# Side-chain replacements in a nanobody against a Pasteurella SMI1-KNR4 protein

Target, the SMI1-KNR4 cell-wall protein from Pasteurella: MNKLIKILPILNNPVENIKMDININLPNDYIEFISIYGSGQIDFFLSIFNYASKNDFTQRDLILNDLQSIKTEQPDYCNFNVYPEKNGLYPFGQTDNGDYLLWKTAENINDWTVSIIECRSPEAQHTPYNFVDFLYLLLSKEVGYDAFPEDFPSEKIEFQPA

Starting nanobody (VHH), numbered sequentially along the chain: EVQLVESGGGLVQAGGSLRLFCAASGFTFSDYLIAWLRQAPGKRREWVADINTGGKTFYADSVKDRFTISRDNAKNTVSLQMNSLKPEDTAIYFCARSPGPNLPLFLLYSDNEDYWGQGTQVTVSS

Predicted starting complex, target first:
Amino acid sequence: MNKLIKILPILNNPVENIKMDININLPNDYIEFISIYGSGQIDFFLSIFNYASKNDFTQRDLILNDLQSIKTEQPDYCNFNVYPEKNGLYPFGQTDNGDYLLWKTAENINDWTVSIIECRSPEAQHTPYNFVDFLYLLLSKEVGYDAFPEDFPSEKIEFQPA
Amino acid sequence: EVQLVESGGGLVQAGGSLRLFCAASGFTFSDYLIAWLRQAPGKRREWVADINTGGKTFYADSVKDRFTISRDNAKNTVSLQMNSLKPEDTAIYFCARSPGPNLPLFLLYSDNEDYWGQGTQVTVSS
Repeated sequence: MNKLIKILPILNNPVENIKMDININLPNDYIEFISIYGSGQIDFFLSIFNYASKNDFTQRDLILNDLQSIKTEQPDYCNFNVYPEKNGLYPFGQTDNGDYLLWKTAENINDWTVSIIECRSPEAQHTPYNFVDFLYLLLSKEVGYDAFPEDFPSEKIEFQPA
Repeated sequence: EVQLVESGGGLVQAGGSLRLFCAASGFTFSDYLIAWLRQAPGKRREWVADINTGGKTFYADSVKDRFTISRDNAKNTVSLQMNSLKPEDTAIYFCARSPGPNLPLFLLYSDNEDYWGQGTQVTVSS
């Protein structure tokens, strides 16, 4: 978390009164991220869902339903399970192009790792990184993925509160 | 009703240029990613380029540095400038809208053709 905060600055006007009022077990690094940044986008492109919000749970459920439908219709392309299936994908973010960012779930909630589904193909790319490590490596340009254009992240990375 | 109408196709010699246009109606144009896809004879449709709501552009490797996608939200149009055309670029070119704001293009694979245009033929002669 400390390395991420150095490259993604905390704004002077933090989001107030966001309570996790839903009984959900989510990774501790994600809960810490939401407690610091709240709802918003990284560089006006990468939205991180805030599961203290009912609207973002509705968005999660829509994505889960869409993934299940595509898995049924295109099984040869879909190398993943869908939450709540074992090791199923659980959405946490989305790009402005409709690329999905998800956890590949595991029995130990702090072992969840990041996967990416690009908007052009229903094929998941699995990473070995947890939520915070993935964001740090992505925003420091230590890793790259086709879902993210060459000009992402910008030279001065910003978190835009929602 | 969602409508996308392609135009600007035709016959052009290899090395030449062509500009395609897509006119959109029946939805809030600025809220959606717009893509160009193409279908060569005997082949499946393939993604060519897209432009998101923020104006960021993406290209298939086969057309990168030769094709340029742009959008005009005031006119509800998208264009595809195609330079240095090759015979392998011969195809019907389709304009498509994402199935919803910030929804992935691959959801079109489970839907009918409601979010696709009729296509415009591009033929590149050697």

Every structure and binding effect described here is computed rather than measured.

## K56F and F106Y

The binder's K56, in CDR2, rests against target F45. In CDR3, F106 nestles among target I70, Y100, I117 and their neighbours, and pairs its backbone with that of C119. Replacing both brings a large predicted loss of affinity.

No reliable complex emerges. The added hydroxyl may suit the largely nonpolar site poorly, but its effect cannot be separated from that of K56F. The starting design remains the parent, on which the next design is built.

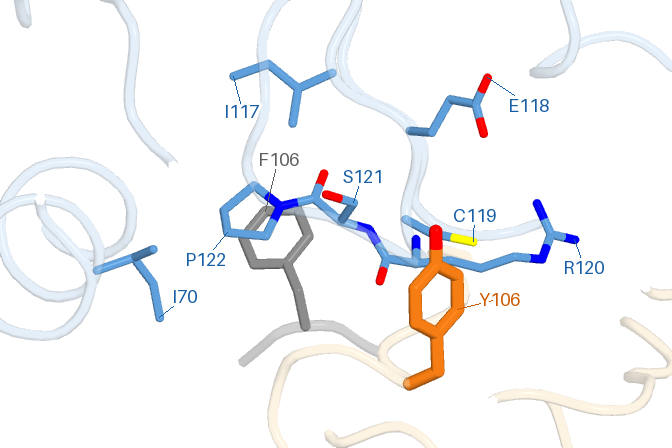
F106Y laid onto the parent complex near target I70, I117 and C119, with the old side chain gray, the new one orange and target residues blue. Dashes in these pictures mark polar contacts in a single prediction; the text counts only contacts that most of the models share.

## S110T

S110, in CDR3, only grazes target I70 and E73. With threonine, predicted affinity is higher.

T110 sits against target S69, I70 and E73, so its extra methyl group probably fills space beside this helix. This design becomes the parent.

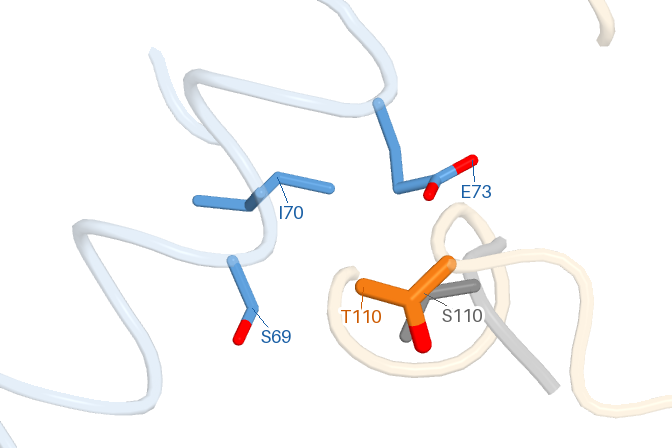
S110T beside target S69, I70 and E73.

## F58Y, N102V and Y109L

F58, in CDR2, leans on target R120. In CDR3, N102 meets target Q94 and D96, while Y109 touches target Q74, Y77 and P122 and hydrogen-bonds to the R120 backbone. Predicted affinity decreases sharply, and the parent is kept.

The model cannot place this binder with confidence. Losing the polar groups at 102 and 109 is one possible cause.

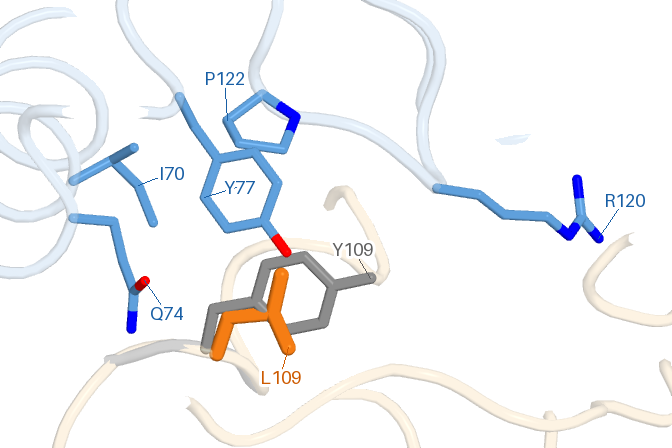
Y109L with target Q74, Y77, R120 and P122.

## K56R

In this parent, K56 has no lasting contact with the target. Arginine leaves predicted affinity about the same and is not adopted.

R56 reaches target F45 and forms a salt bridge with D151. The binder shifts, gaining contact with target N97 and losing it with Y77, so the changes may offset one another.

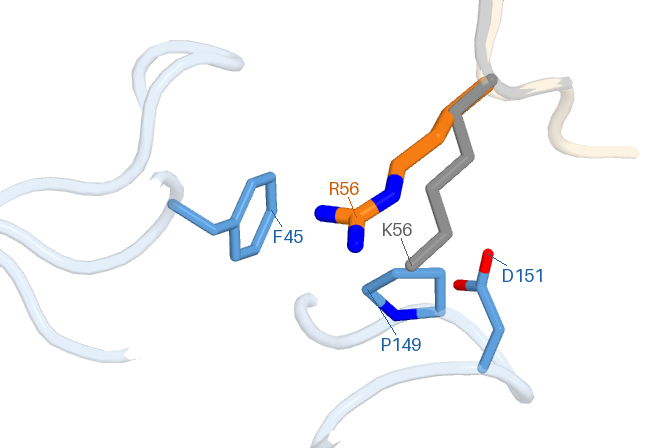
K56R near target F45, P149 and D151, with the parent laid onto the new complex.

## D50E, N102K and L105D

D50, in CDR2, forms a salt bridge with target R120, and N102 contacts target Q94 and D96. L105, in CDR3, pairs backbones with target C119 and touches R120. The predicted loss is large, and the parent stands.

No dependable structure shows why. Glutamate may be too long for the salt bridge, or the new CDR3 charges may be costly to bury.

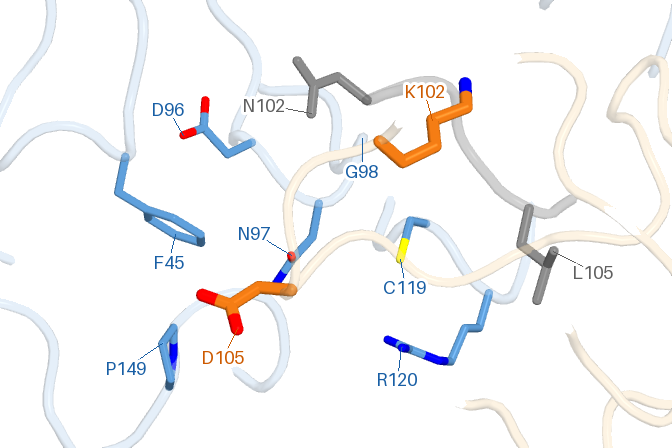
N102K and L105D laid onto the parent complex near target D96, N97, C119 and R120.

## D50E and T110H

This design lengthens the acid facing target R120 and puts an imidazole where T110 meets target S69, I70 and E73. Predicted affinity is far lower, so neither replacement is kept.

The binding geometry is again uncertain. Sharing D50E with the previous design casts suspicion on that replacement, although neither design isolates it.

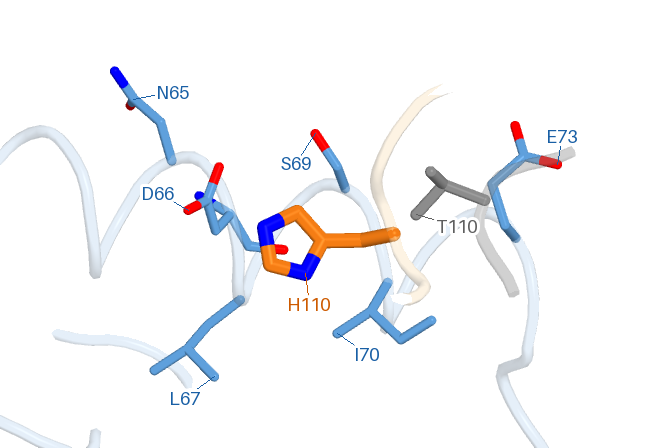
T110H laid onto the parent complex beside target S69, I70 and E73.

## K56R, S98P and L103R

Neither K56 nor the CDR3 residue S98 steadily touches the target, and L103 just brushes target N97 and G98. Together, the replacements give a large predicted gain, and all pass into the parent.

R103 forms a salt bridge with target D66, while R56 pairs with target D151 and lies against P149. P98 makes no persistent contact but may stiffen the loop. Since K56R alone changes little, the gain probably involves R103, P98 or both.

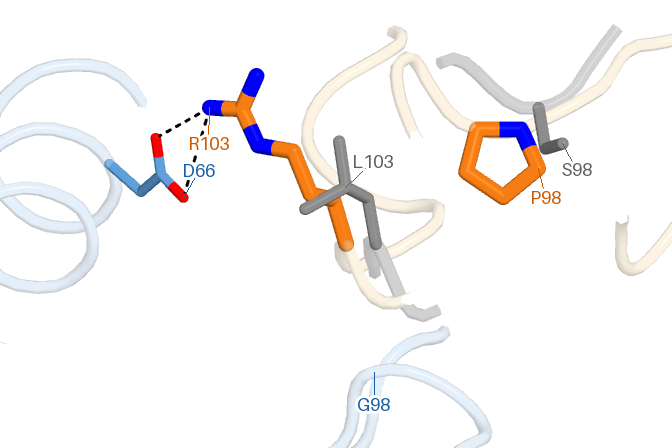
L103R and S98P with target D66 and G98.

## L105I

L105 holds target C119 through a hydrogen bond between backbones. With isoleucine, predicted affinity decreases, and leucine stays.

I105 keeps the bond and adds packing against C119, but binder R44 and Y109 lose contact with target Q74. Branching closer to the backbone may subtly reposition the loop.

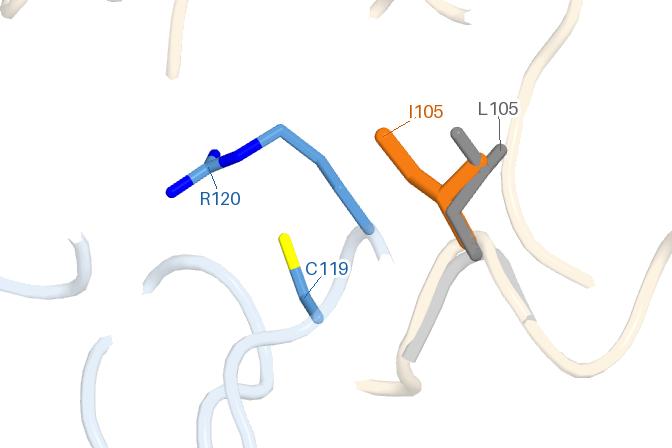
L105I beside target C119 and R120.

## F58Q, P104V and Y109T

F58 lies against target R120, P104 in CDR3 against target Y100 and C119, and Y109 against target Q74. Removing these rings gives a predicted loss, leaving the parent unchanged.

The binder moves: Q58 hydrogen-bonds to target N97, V104 meets target C119 and R120, and T109 meets target S69 and I70. Binder N52 loses its own bond to N97. The rings may help to hold the parent's orientation.

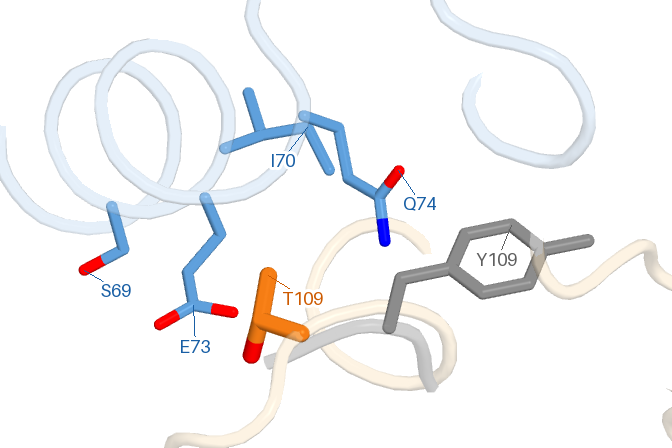
Y109T with target S69, I70, E73 and Q74.

## R56N and T110F

R56 touches target P149 and pairs with D151, while T110 lies along target S69, I70 and E73. Predicted affinity increases, making this design the parent.

N56 keeps the P149 contact and trades the salt bridge for a hydrogen bond. F110 extends its reach to target Q74. Broader coverage of the helix plausibly helps, though neither replacement is tested alone.

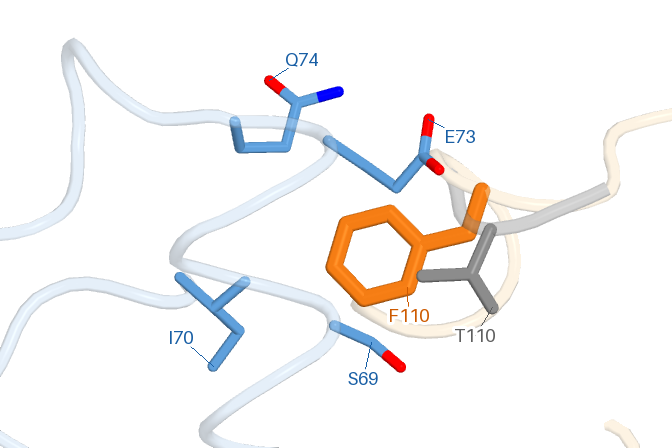
T110F beside target S69, I70, E73 and Q74.

## N52F, F58R and F110P

N52, in CDR2, hydrogen-bonds to target N97, F58 contacts target R120 and P149, and F110 covers the target surface from S69 to Q74. This combination has far lower predicted affinity and is set aside.

Without a trustworthy complex, the causes are conjectural. Phenylalanine cannot make asparagine's side-chain hydrogen bond, arginine may repel target R120, and proline may distort CDR3.

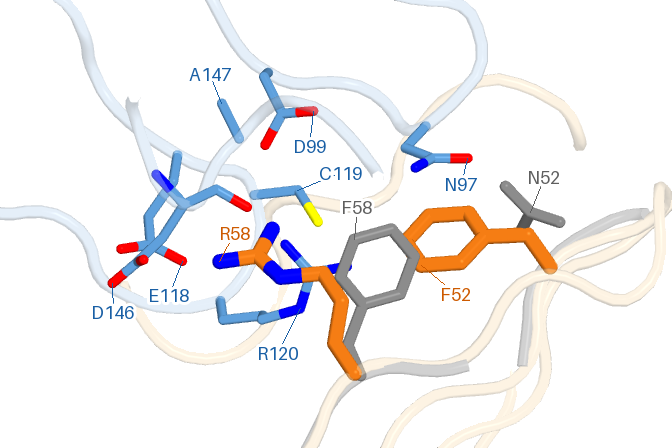
F58R and N52F laid onto the parent complex near target N97, R120 and D146.

## F58W

The ring of F58 rests on target R120 and P149. Tryptophan produces a predicted gain and is carried forward.

W58 retains those contacts and hydrogen-bonds to the target D146 backbone, while binder L105 and Y109 gain contacts with target R120. The indole appears to suit this site by combining an aromatic face with a hydrogen-bond donor.

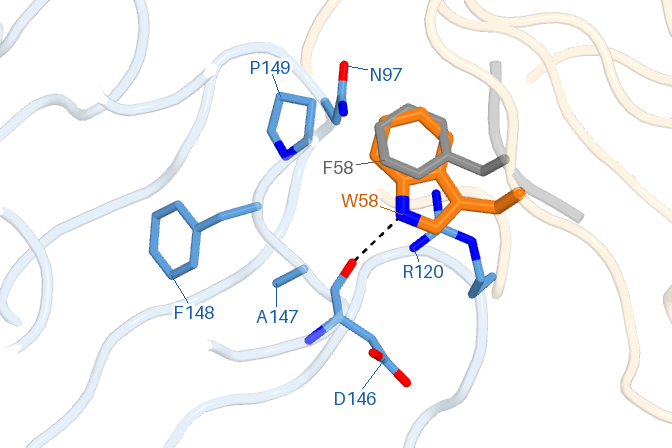
F58W among target R120, D146 and P149.

## N52H and N102L

N52 hydrogen-bonds to target N97. N102 bonds through its backbone to target Q94 and through its side chain to the D96 backbone. Predicted affinity is much lower, and both asparagines stay.

H52 bonds to target N97 and R120. L102 keeps the Q94 bond but merely touches D96, and binder L33 and N56 lose their packing on target N97 and P149, respectively. A bulkier residue at 52 or a nonpolar one at 102 may be responsible, but the contacts do not readily explain so large a loss.

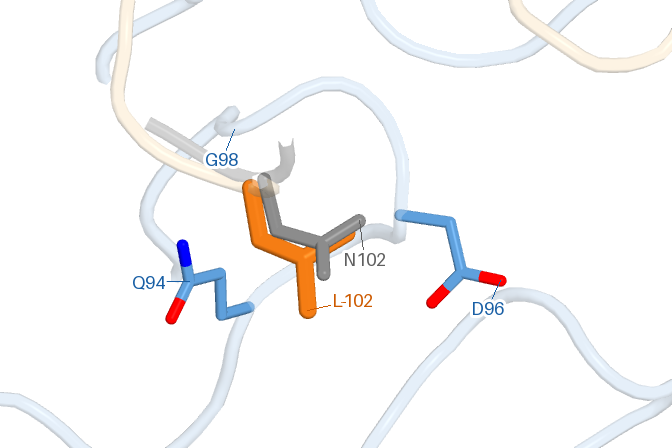
N102L with target Q94, D96 and G98.

## D50W

D50 supplies the negative charge opposite target R120. Tryptophan here causes a large predicted loss and is not retained.

The binder shifts, leaving W50 only glancing against target P128. The salt bridge disappears, framework W47 leaves target R120, and W58 parts from target D146 and P149. Both lost charge and added bulk probably matter.

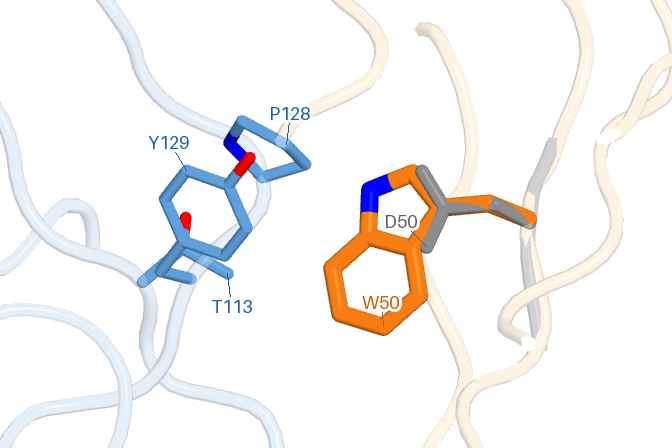
D50W with target T113, P128 and Y129, with the parent laid onto the new complex.

## N102Q

N102, bonded to target Q94 and D96, is lengthened by a methylene group. Predicted affinity is essentially unchanged, and the parent keeps asparagine.

Q102 preserves the backbone bond to Q94 and rests on D96 without hydrogen-bonding to it. The D96 bond therefore seems dispensable, at least when an amide remains.

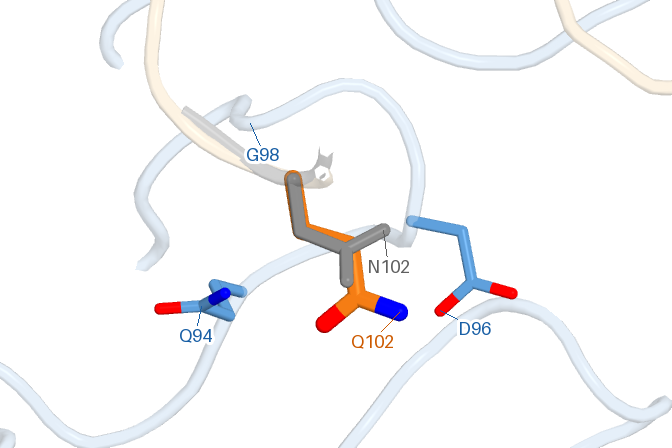
N102Q with target Q94, D96 and G98.

## L33Y

L33, in CDR1, sits against target N97. Predicted affinity is lower with tyrosine, so leucine remains.

Y33 adds a hydrogen bond to the N97 backbone and reaches target C119, while binder L105 loses touch with target R120. Crowding is possible, but the contacts alone do not account for the decrease.

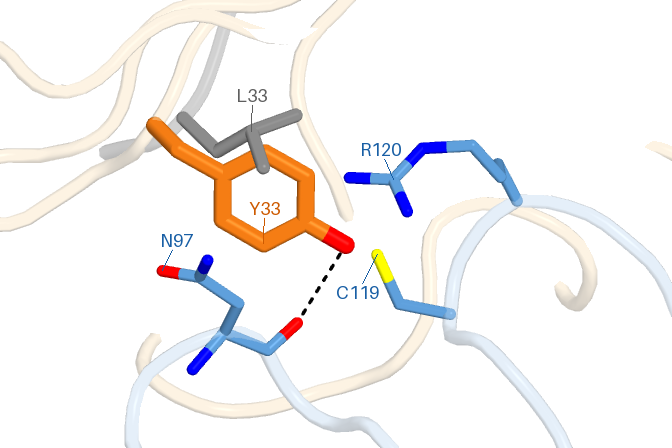
L33Y near target N97, C119 and R120.

## L105Y and F110H

L105 pairs backbones with target C119 and touches R120, while F110 spans target S69, I70, E73 and Q74. The result is a predicted loss, and the parent is retained.

Y105 preserves leucine's contacts, but H110 reaches only E73 and Q74, and binder R103 loses a hydrogen bond to target Y100. Uncovering target S69 and I70 may be costly, although the bulk of Y105 could also contribute.

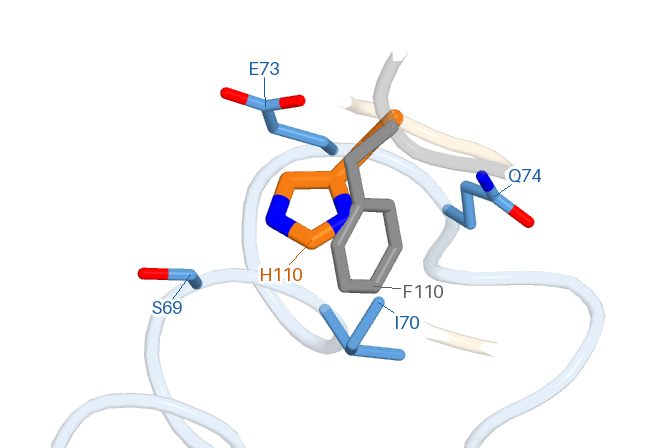
F110H beside target S69, I70, E73 and Q74.

## K56N, F58W, S98P, L103R and S110F together

The best design of the series carries these replacements relative to the start. Its predicted affinity is far higher, and its interface is modelled with confidence.

Final sequence: EVQLVESGGGLVQAGGSLRLFCAASGFTFSDYLIAWLRQAPGKRREWVADINTGGNTWYADSVKDRFTISRDNAKNTVSLQMNSLKPEDTAIYFCARPPGPNRPLFLLYFDNEDYWGQGTQVTVSS

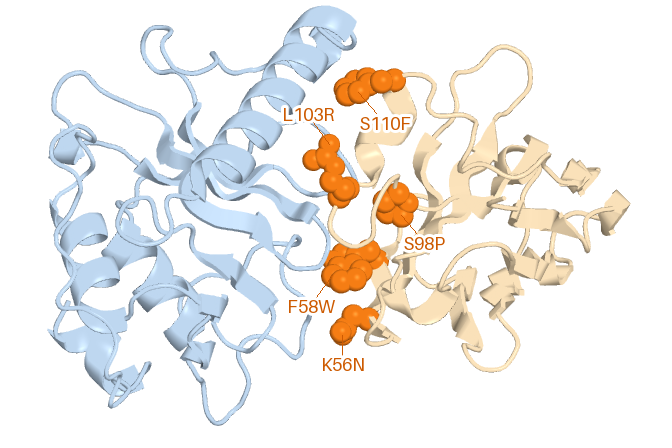
The whole final complex, with the target pale blue, the binder pale orange and side chains that differ from the start as orange spheres.

## What this target wants from a binder

The predictions favor a CDR3 whose backbone pairs with target C119 at positions 105 and 106, with leucine at 105 and phenylalanine at 106 among target I70, Y100 and I117. P104 and Y109 flank this core. The preferred designs also place arginine at 103 opposite target D66, proline at 98, and a nonpolar surface at 110 over target S69 and I70, although R103, P98 and F110 are never introduced singly.

In CDR2, the predictions favor surrounding target R120 with a short acid at 50 and tryptophan at 58, supported by framework W47. Binder N52 and L33 engage target N97. There is some latitude at 56, and 102 accepts either amide.

The clearest replacements to avoid are tryptophan at 50, isoleucine at 105 and tyrosine at 33, each of which lowers predicted affinity alone. Glutamate at 50, rings at 52, tyrosine at 106, smaller residues at 109, and histidine or proline at 110 appear only in combinations with predicted losses, so the evidence against each is weaker.